# Designing a minibinder for a nuclear transport factor 2 family protein

The target is a nuclear transport factor 2 family protein from Hamadaea, possibly a single domain of it. Its site is a mostly helical surface mixing hydrophobic and charged side chains.

Target sequence: MTSVLPAPSATSRTGSTTAEADVRAMLRLWTTAEYRGLVDVVEEMLTDDFLGVDRAGQVLDKPAWVARRRDGRLFHTTFTVDHVDLRLHGDSAIAIGDHECAGHDQGETFGRRCRITAVGVRDGRLWKLASVHISEAPDQSGSSG

Starting binder, 86 residues: MSKKERVMLKVRKLFRENGLDPDLLDKYGVVQEVEDDNGDLILFIFRSPDGDIFVVVLVVVEKDDDGDVDIRPVLFVFRRRRRKRR

Co-folded model of the target and the binder:
């Protein structure tokens, strides 16, 4: 029987303390915020010096990343990161995964399967995104997409 | 007890464990429930009146093989840097 009760005092709940679980939770929040257009959450999850490379190869700092979402020009109908391979290095984390993004960008529909590298950094107990790099995945399951 | 009530109990406990006064959640919290397409996620967004704390609680609701529901709240506390006022 799976415990439906709050993860109570059971001392066997060690997953709540692992950095890997915290990074995976951060990624889940980030992708949800990107998918749902929760721009204030996206902004808070990025470090002040964030740099990202979007699916088109553009390098964006934090204000530029956030502005595209706040202006309503970019919104997503799919934004997922799956099969995350995670490496921890102290207060830094490198996550590589399969990324699918689709939506509208300045009125143009897009949809792509990508690979993503996400770099997280920890400040105290909080993980934030310092960088993402999104690139086209190799054409593996054919060009039907 | 409803799923939302169970979530709130866990959120209040997480507040105390992280040095936050849970009564601030009752007084100043702005709850934004966000369901994903499969209804598995609830977000609570709280901003203190002075704007120094922005708290988002992600709740993941998962069914196991028996259909039981597991509520796992995750607390993110974003503290704004103090403005450099003279």
């Amino acid at each position: 029987m799976t415990s439906v009760l709050p993860a109570p005092s059971a001392t066997s709940r060690t997953g709540s303390t692992t950095a890997e679980a915290d990074v995976r939770a951060m990624l889940r929040l980030w992708t949800t915020a990107e998918y749902r257009g929760l721009v204030d959450v996206v902004e808070e999850m990025l470090t002040d010096d964030f740099l990202g490379v979007d699916r088109a190869g553009q390098v964006l700092d934090k204000p530029a990343w956030v502005a595209r979402r706040r202006d309503g020009r970019l919104f997503h109908t799919t934004f997922t990161v799956d099969h995350v391979d995670l490496r921890l290095h102290g207060d830094s984390a490198i996550a590589i995964g399969d990324h699918e993004c689709a939506g509208h960008d300045q009125g143009e529909t897009f949809g792509r399967r990508c690979r993503i590298t996400a770099v997280g950094v920890r400040d105290g107990r909080l993980w934030k995104l310092a960088s993402v790099h999104i690139s086209e995945a190799p054409d593996q399951s054919g060009s039907s997409g | 007890m409803s799923k939302k009530e169970r979530v709130m109990l866990k959120v209040r406990k997480l507040f105390r464990e992280n040095g936050l006064d849970p009564d601030l959640l009752d007084k100043y919290g702005v709850v934004q429930e966000v369901e994903d397409d499969n209804g598995d996620l609830i977000l609570f967004i709280f901003r203190s009146p002075d704007g120094d704390i922005f708290v988002v609680v992600l709740v993941v609701v998962e069914k196991d093989d028996d259909g039981d529901v597991d509520i796992r709240p995750v607390l993110f506390v974003f503290r704004r840097r103090r403005r450099k006022r003279r």

All structures and binding outcomes here are computed predictions, not laboratory measurements. Each mutant is made from the running best and compared with it. Residues belong to the binder unless marked as the target's.

## L41->I

Loop residue L41 rests against target T32. Does binding drop with L41->I?

Prediction: No, it climbs, and the swap is kept. I41 meets target R28, while L43 takes over target T32. The altered branching may let both side chains settle better.

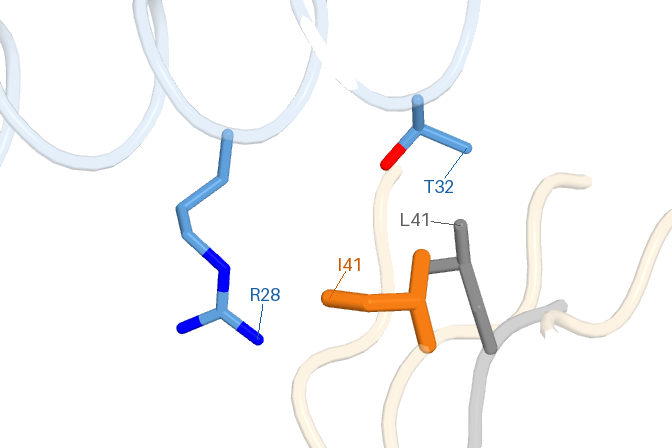
L41->I beside target R28 and T32, with the old side chain gray, the new one orange and target residues blue. Each close-up shows one of several predicted models, with close polar atoms joined by dashes; only those that persist from model to model count as bonds in the text.

## F78->L

Loop residue F78 contacts target E44, M45, L126 and K128. Is the F78->L mutant going to bind worse?

Prediction: Yes, far worse. No reliable bound arrangement emerges. Leucine is probably too small to replace the ring across this patch.

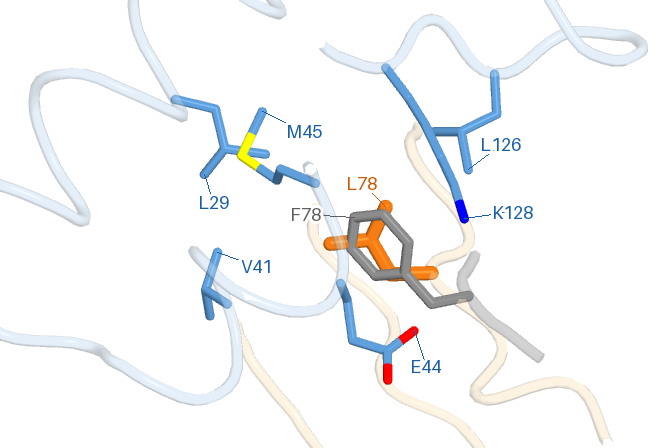
F78->L with target L29, V41, E44, M45, L126 and K128.

## F54->D

F54, on strand 3, lies against target D40, V41 and E44. What is the likely effect of F54->D?

Prediction: Likely a large loss in binding. The binder cannot be placed with confidence, plausibly because the target's two acidic residues repel aspartate.

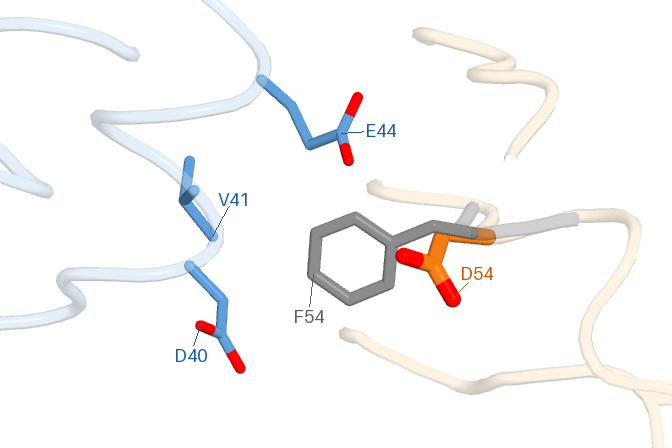
F54->D laid onto the earlier pose, near target D40, V41 and E44.

## L43->H

L43, on strand 2, touches target L29 and T32. Would L43->H be a step backward?

Prediction: Yes, binding worsens sharply. The pose becomes uncertain, suggesting that a polar ring suits this largely nonpolar spot poorly.

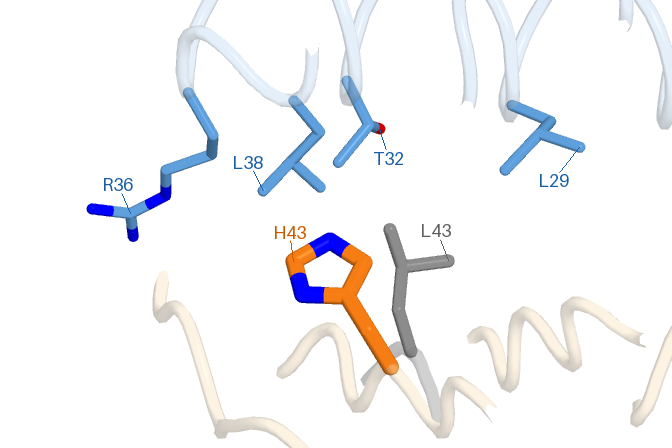
L43->H laid onto the earlier pose, near target L29, T32, R36 and L38.

## F54->Q

F54 spans target D40, V41 and E44. Is F54->Q an improvement or a regression?

Prediction: Neither; it performs on par and is not kept. The pose shifts, and glutamine only grazes those residues. The ring seems dispensable, which points to charge as aspartate's problem.

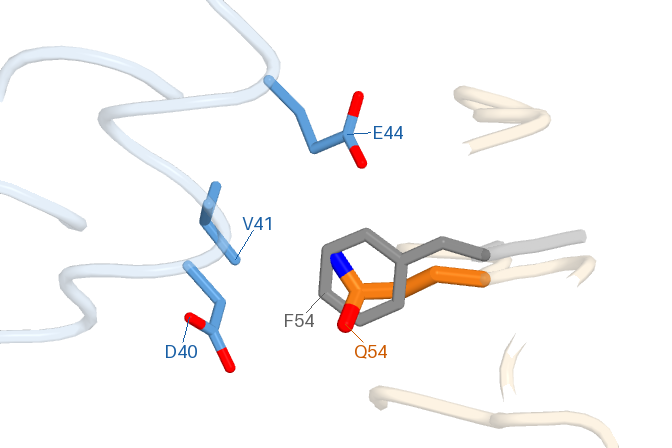
F54->Q with target D40, V41 and E44.

## L43->Y

L43 sits on target L29 and T32. Does L43->Y improve binding?

Prediction: No, it binds far worse. No dependable pose is found. Histidine and tyrosine together suggest that this spot rejects rigid rings bearing polar groups.

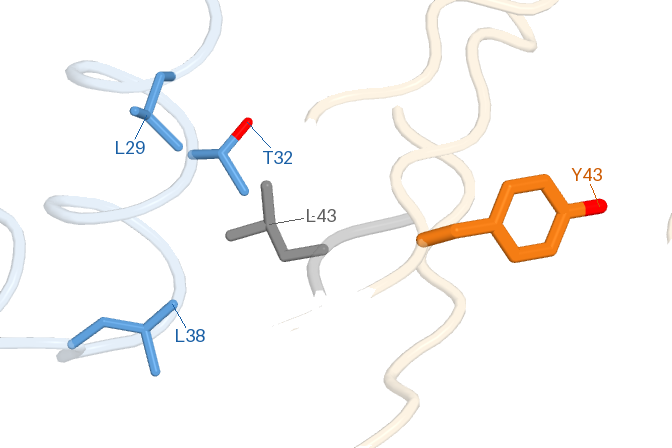
L43->Y with target L29, T32 and L38.

## F76->V

F76, on strand 4, nestles among target A25, M26, L29 and L126. Does binding drop with F76->V?

Prediction: Yes, steeply. The binder's placement becomes unreliable. Valine is hydrophobic but probably too short to fill this patch.

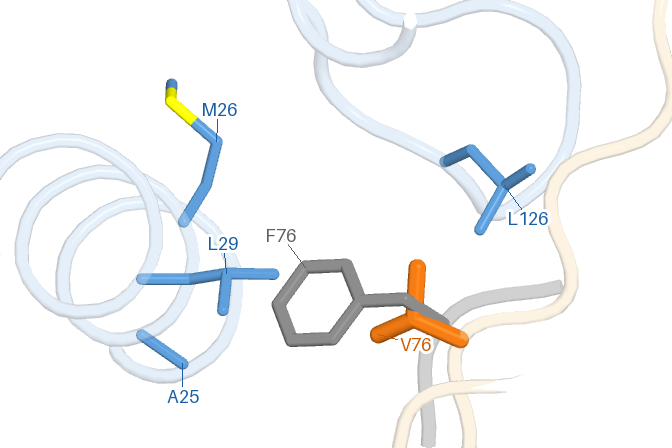
F76->V with target A25, M26, L29 and L126.

## L58->I

L58, on strand 3, contacts target A25, R28 and L29. Is the L58->I mutant going to bind worse?

Prediction: Yes, much worse. No convincing complex forms. Size and hydrophobicity hardly change, so branching next to the backbone is the likely difficulty.

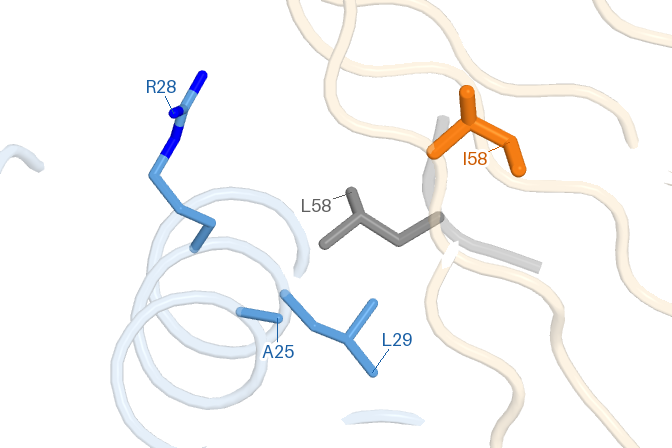
L58->I laid onto the earlier pose, near target A25, R28 and L29.

## F54->L

F54 still covers target D40, V41 and E44. What is the likely effect of F54->L?

Prediction: Likely a gain in binding, making this the running best. L54 touches only target V41. A smaller nonpolar side chain may preserve that contact without crowding the neighboring acids.

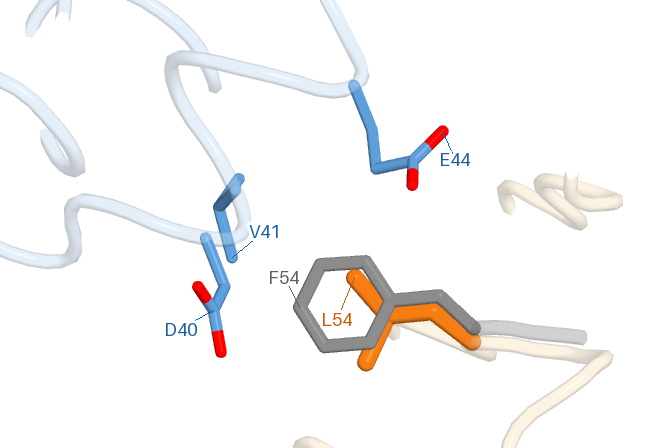
F54->L near target D40, V41 and E44, with the old binder laid onto the new pose.

## L58->V

L58 now leans on target A25 and R28. Would L58->V be a step backward?

Prediction: Yes, a large one. V58 retains both contacts and adds target L29, while V34 gains target T32, so contacts do not explain the loss. Like isoleucine, valine branches beside the backbone, which may fit poorly here.

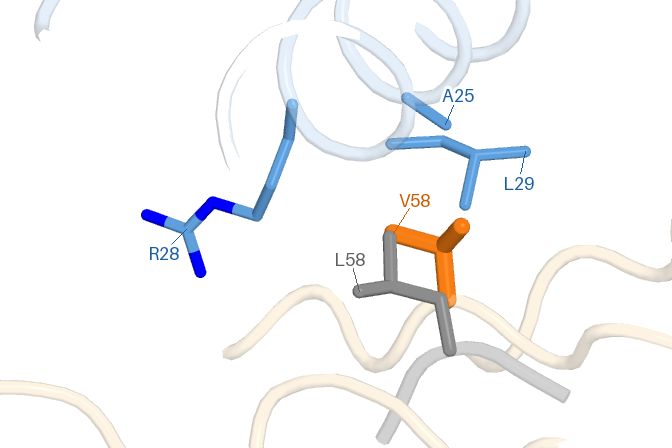
L58->V with target A25, R28 and L29.

## E62->D

E62, on strand 3, has no consistent target contact. Is E62->D an improvement or a regression?

Prediction: Neither, and the running best stands. Aspartate also stays off the target and carries the same charge, so it probably changes little.

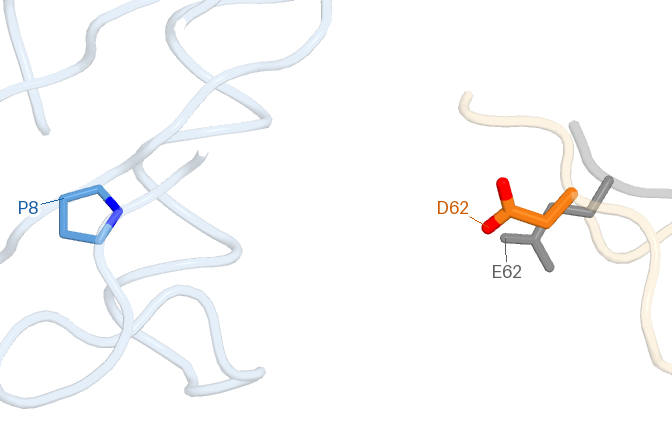
E62->D with target P8.

## R80->Q

Loop residue R80 just brushes target E44. Does R80->Q improve binding?

Prediction: No, binding stays about the same, and arginine remains. Glutamine makes no lasting contact, suggesting that the glancing interaction contributes little.

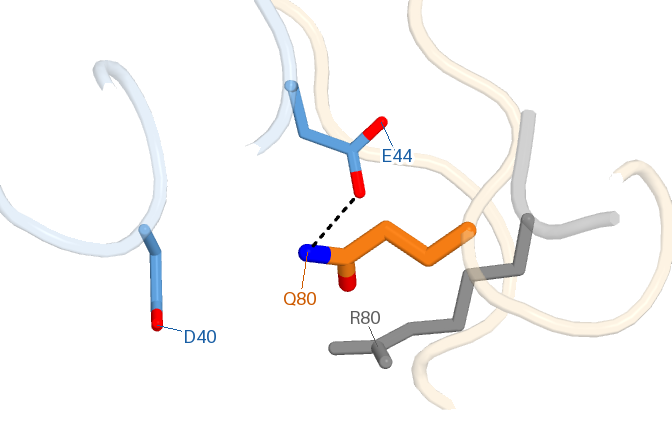
R80->Q with target D40 and E44.

## P73->D

P73, on strand 4, has no regular partner on the target. Does binding drop with P73->D?

Prediction: Yes, heavily. The pose becomes doubtful, with no lost proline contact to explain it. Proline may shape the strand leading to F76 and F78.

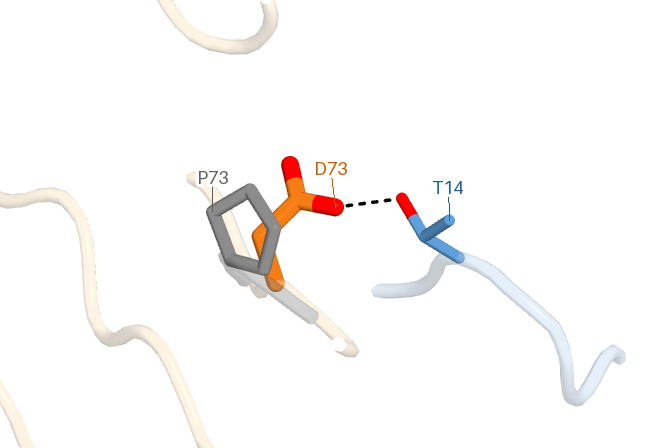
P73->D with target T14.

## V77->P

V77, on strand 4, skims target L126. Is the V77->P mutant going to bind worse?

Prediction: No, better, and the swap carries forward. P77 also skims target L126, but D37 gains a salt bridge to target R36, and I53 meets target D40 and V41. Proline may restrain the backbone between F76 and F78, seating the binder better.

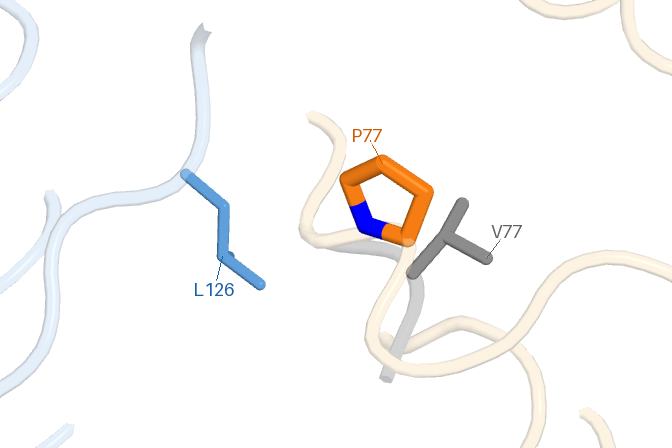
V77->P with target L126.

## L43->I, V56->P and P77->V

L43 contacts target L29 and T32, V56 on strand 3 touches target L29, and P77 grazes target L126. What is the likely effect of combining L43->I, V56->P and P77->V?

Prediction: Likely a large loss. I43 retains its partners, P56 adds target V41, and V77 brushes target L5 and L126. The pose shifts, bringing I41 onto target R28 and L54 onto target D40 and V41. Meanwhile V34 leaves target L38, and E35 and D37 lose their bonds to target R36. Those losses may matter, but no single swap can be blamed.

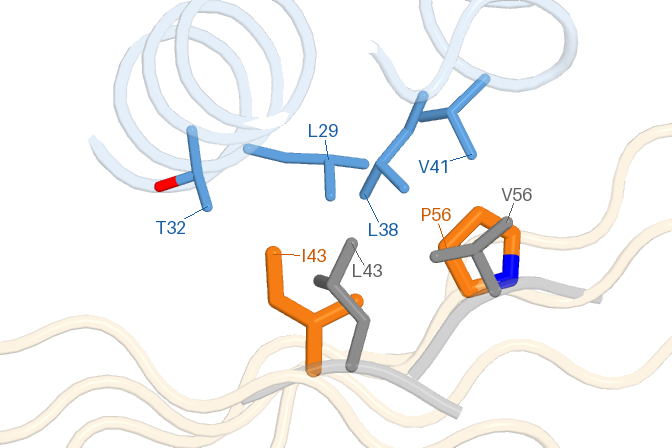
L43->I and V56->P with target L29, T32, L38 and V41.

## L14->T, V69->L and R81->K

L14 in helix 1, V69 on strand 4 and loop residue R81 all lack stable target contacts. Would L14->T, V69->L and R81->K together be a step backward?

Prediction: No, a step forward, and all three are kept. The new residues also stay off the target, so contacts offer no explanation, and the swaps' effects cannot be separated.

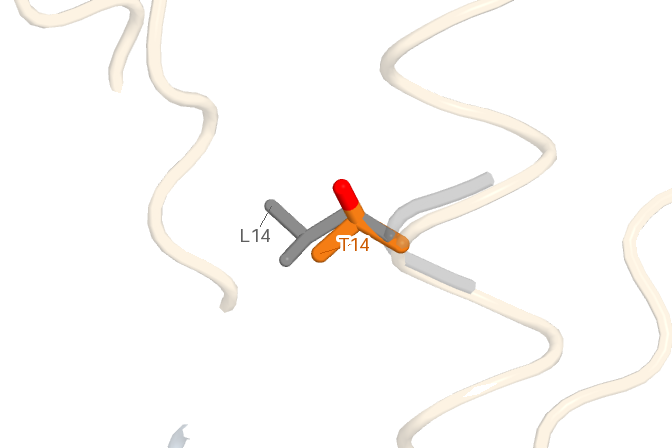
L14->T, with no target residue close enough to draw.

## V56->P

V56 rests on target L29. Is V56->P alone an improvement or a regression?

Prediction: A severe regression. No trustworthy pose appears. Proline lacks the backbone NH used in strand pairing and may distort the sheet here, which could also account for the earlier combination's loss.

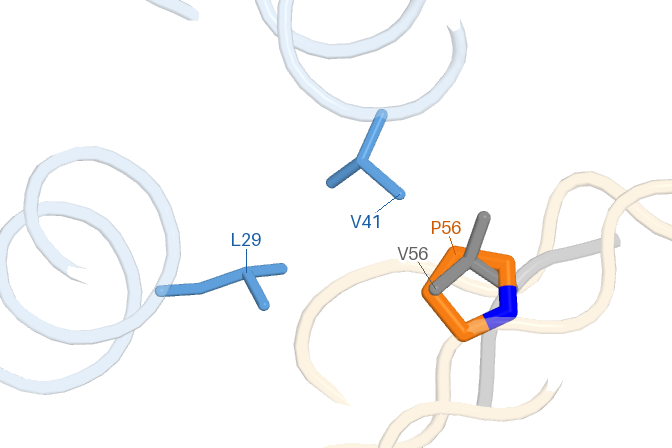
V56->P with target L29 and V41.

## Y28->L

Y28, in helix 2, makes no sustained target contact. Does Y28->L improve binding?

Prediction: No, it binds worse. Leucine stays off the target too. I45 replaces V34 against target L38, D37 loses target R36, and I53 loses target D40. Tyrosine may support the binding face from within the fold.

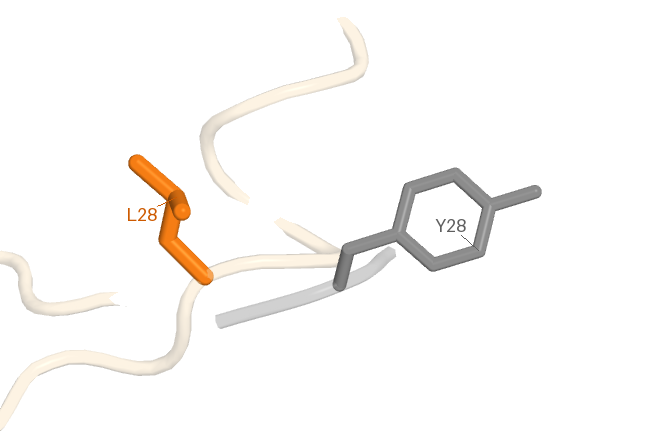
Y28->L, with the old binder laid onto the new pose and no target residue close enough to draw.

## R47->Q

R47, on strand 2, forms a salt bridge with target D40. Does binding drop with R47->Q?

Prediction: Yes, sharply. Glutamine holds no target contact, D37 loses target R36, and I53 leaves target D40 and V41. V56 reaches target V41 and R80 pairs with target E44, but these do not compensate. Arginine's charge probably anchors this edge.

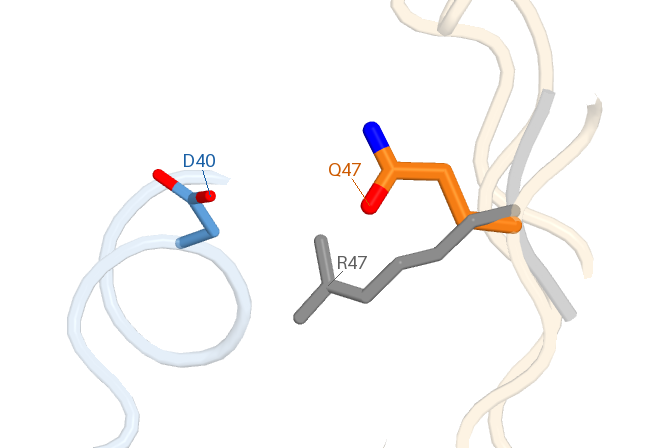
R47->Q with target D40.

## Which design comes out best?

The overall best carries L14->T, L41->I, F54->L, V69->L, V77->P and R81->K. It is predicted to bind far better than the start, with a confidently modelled interface.

Final sequence: MSKKERVMLKVRKTFRENGLDPDLLDKYGVVQEVEDDNGDIILFIFRSPDGDILVVVLVVVEKDDDGDLDIRPVLFPFRRKRRKRR

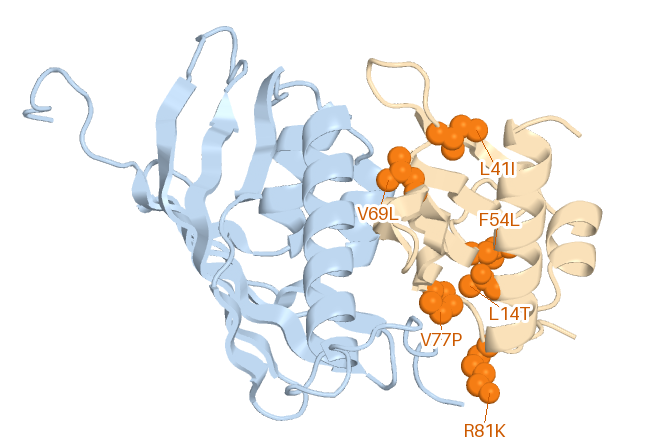
The final complex, with the target pale blue, the binder pale orange and side chains that differ from the start as orange spheres.

## What does this target want from a binder?

The predictions favor a hydrophobic sheet face around target L29. Phenylalanine suits position 76, against target A25, M26, L29 and L126, and position 78, against target L29, E44, M45, L126 and K128. Leucine is preferred at 43 and 58, and valine at 56.

Around that core, they favor complementary charge, most clearly R47 opposite target D40. The final model also pairs D37 and the E35 backbone with target R36, R79 with target E44, and N18 with target R125, though no swap tests these directly. Isoleucine at 41, leucine at 54, proline at 73 and 77, and tyrosine at 28 are favored despite little or no final target contact.

The predictions argue against shrinking F76 or F78, polar rings at 43, branching beside the backbone at 58, proline at 56, aspartate at 54 or 73, and removing the positive charge at 47.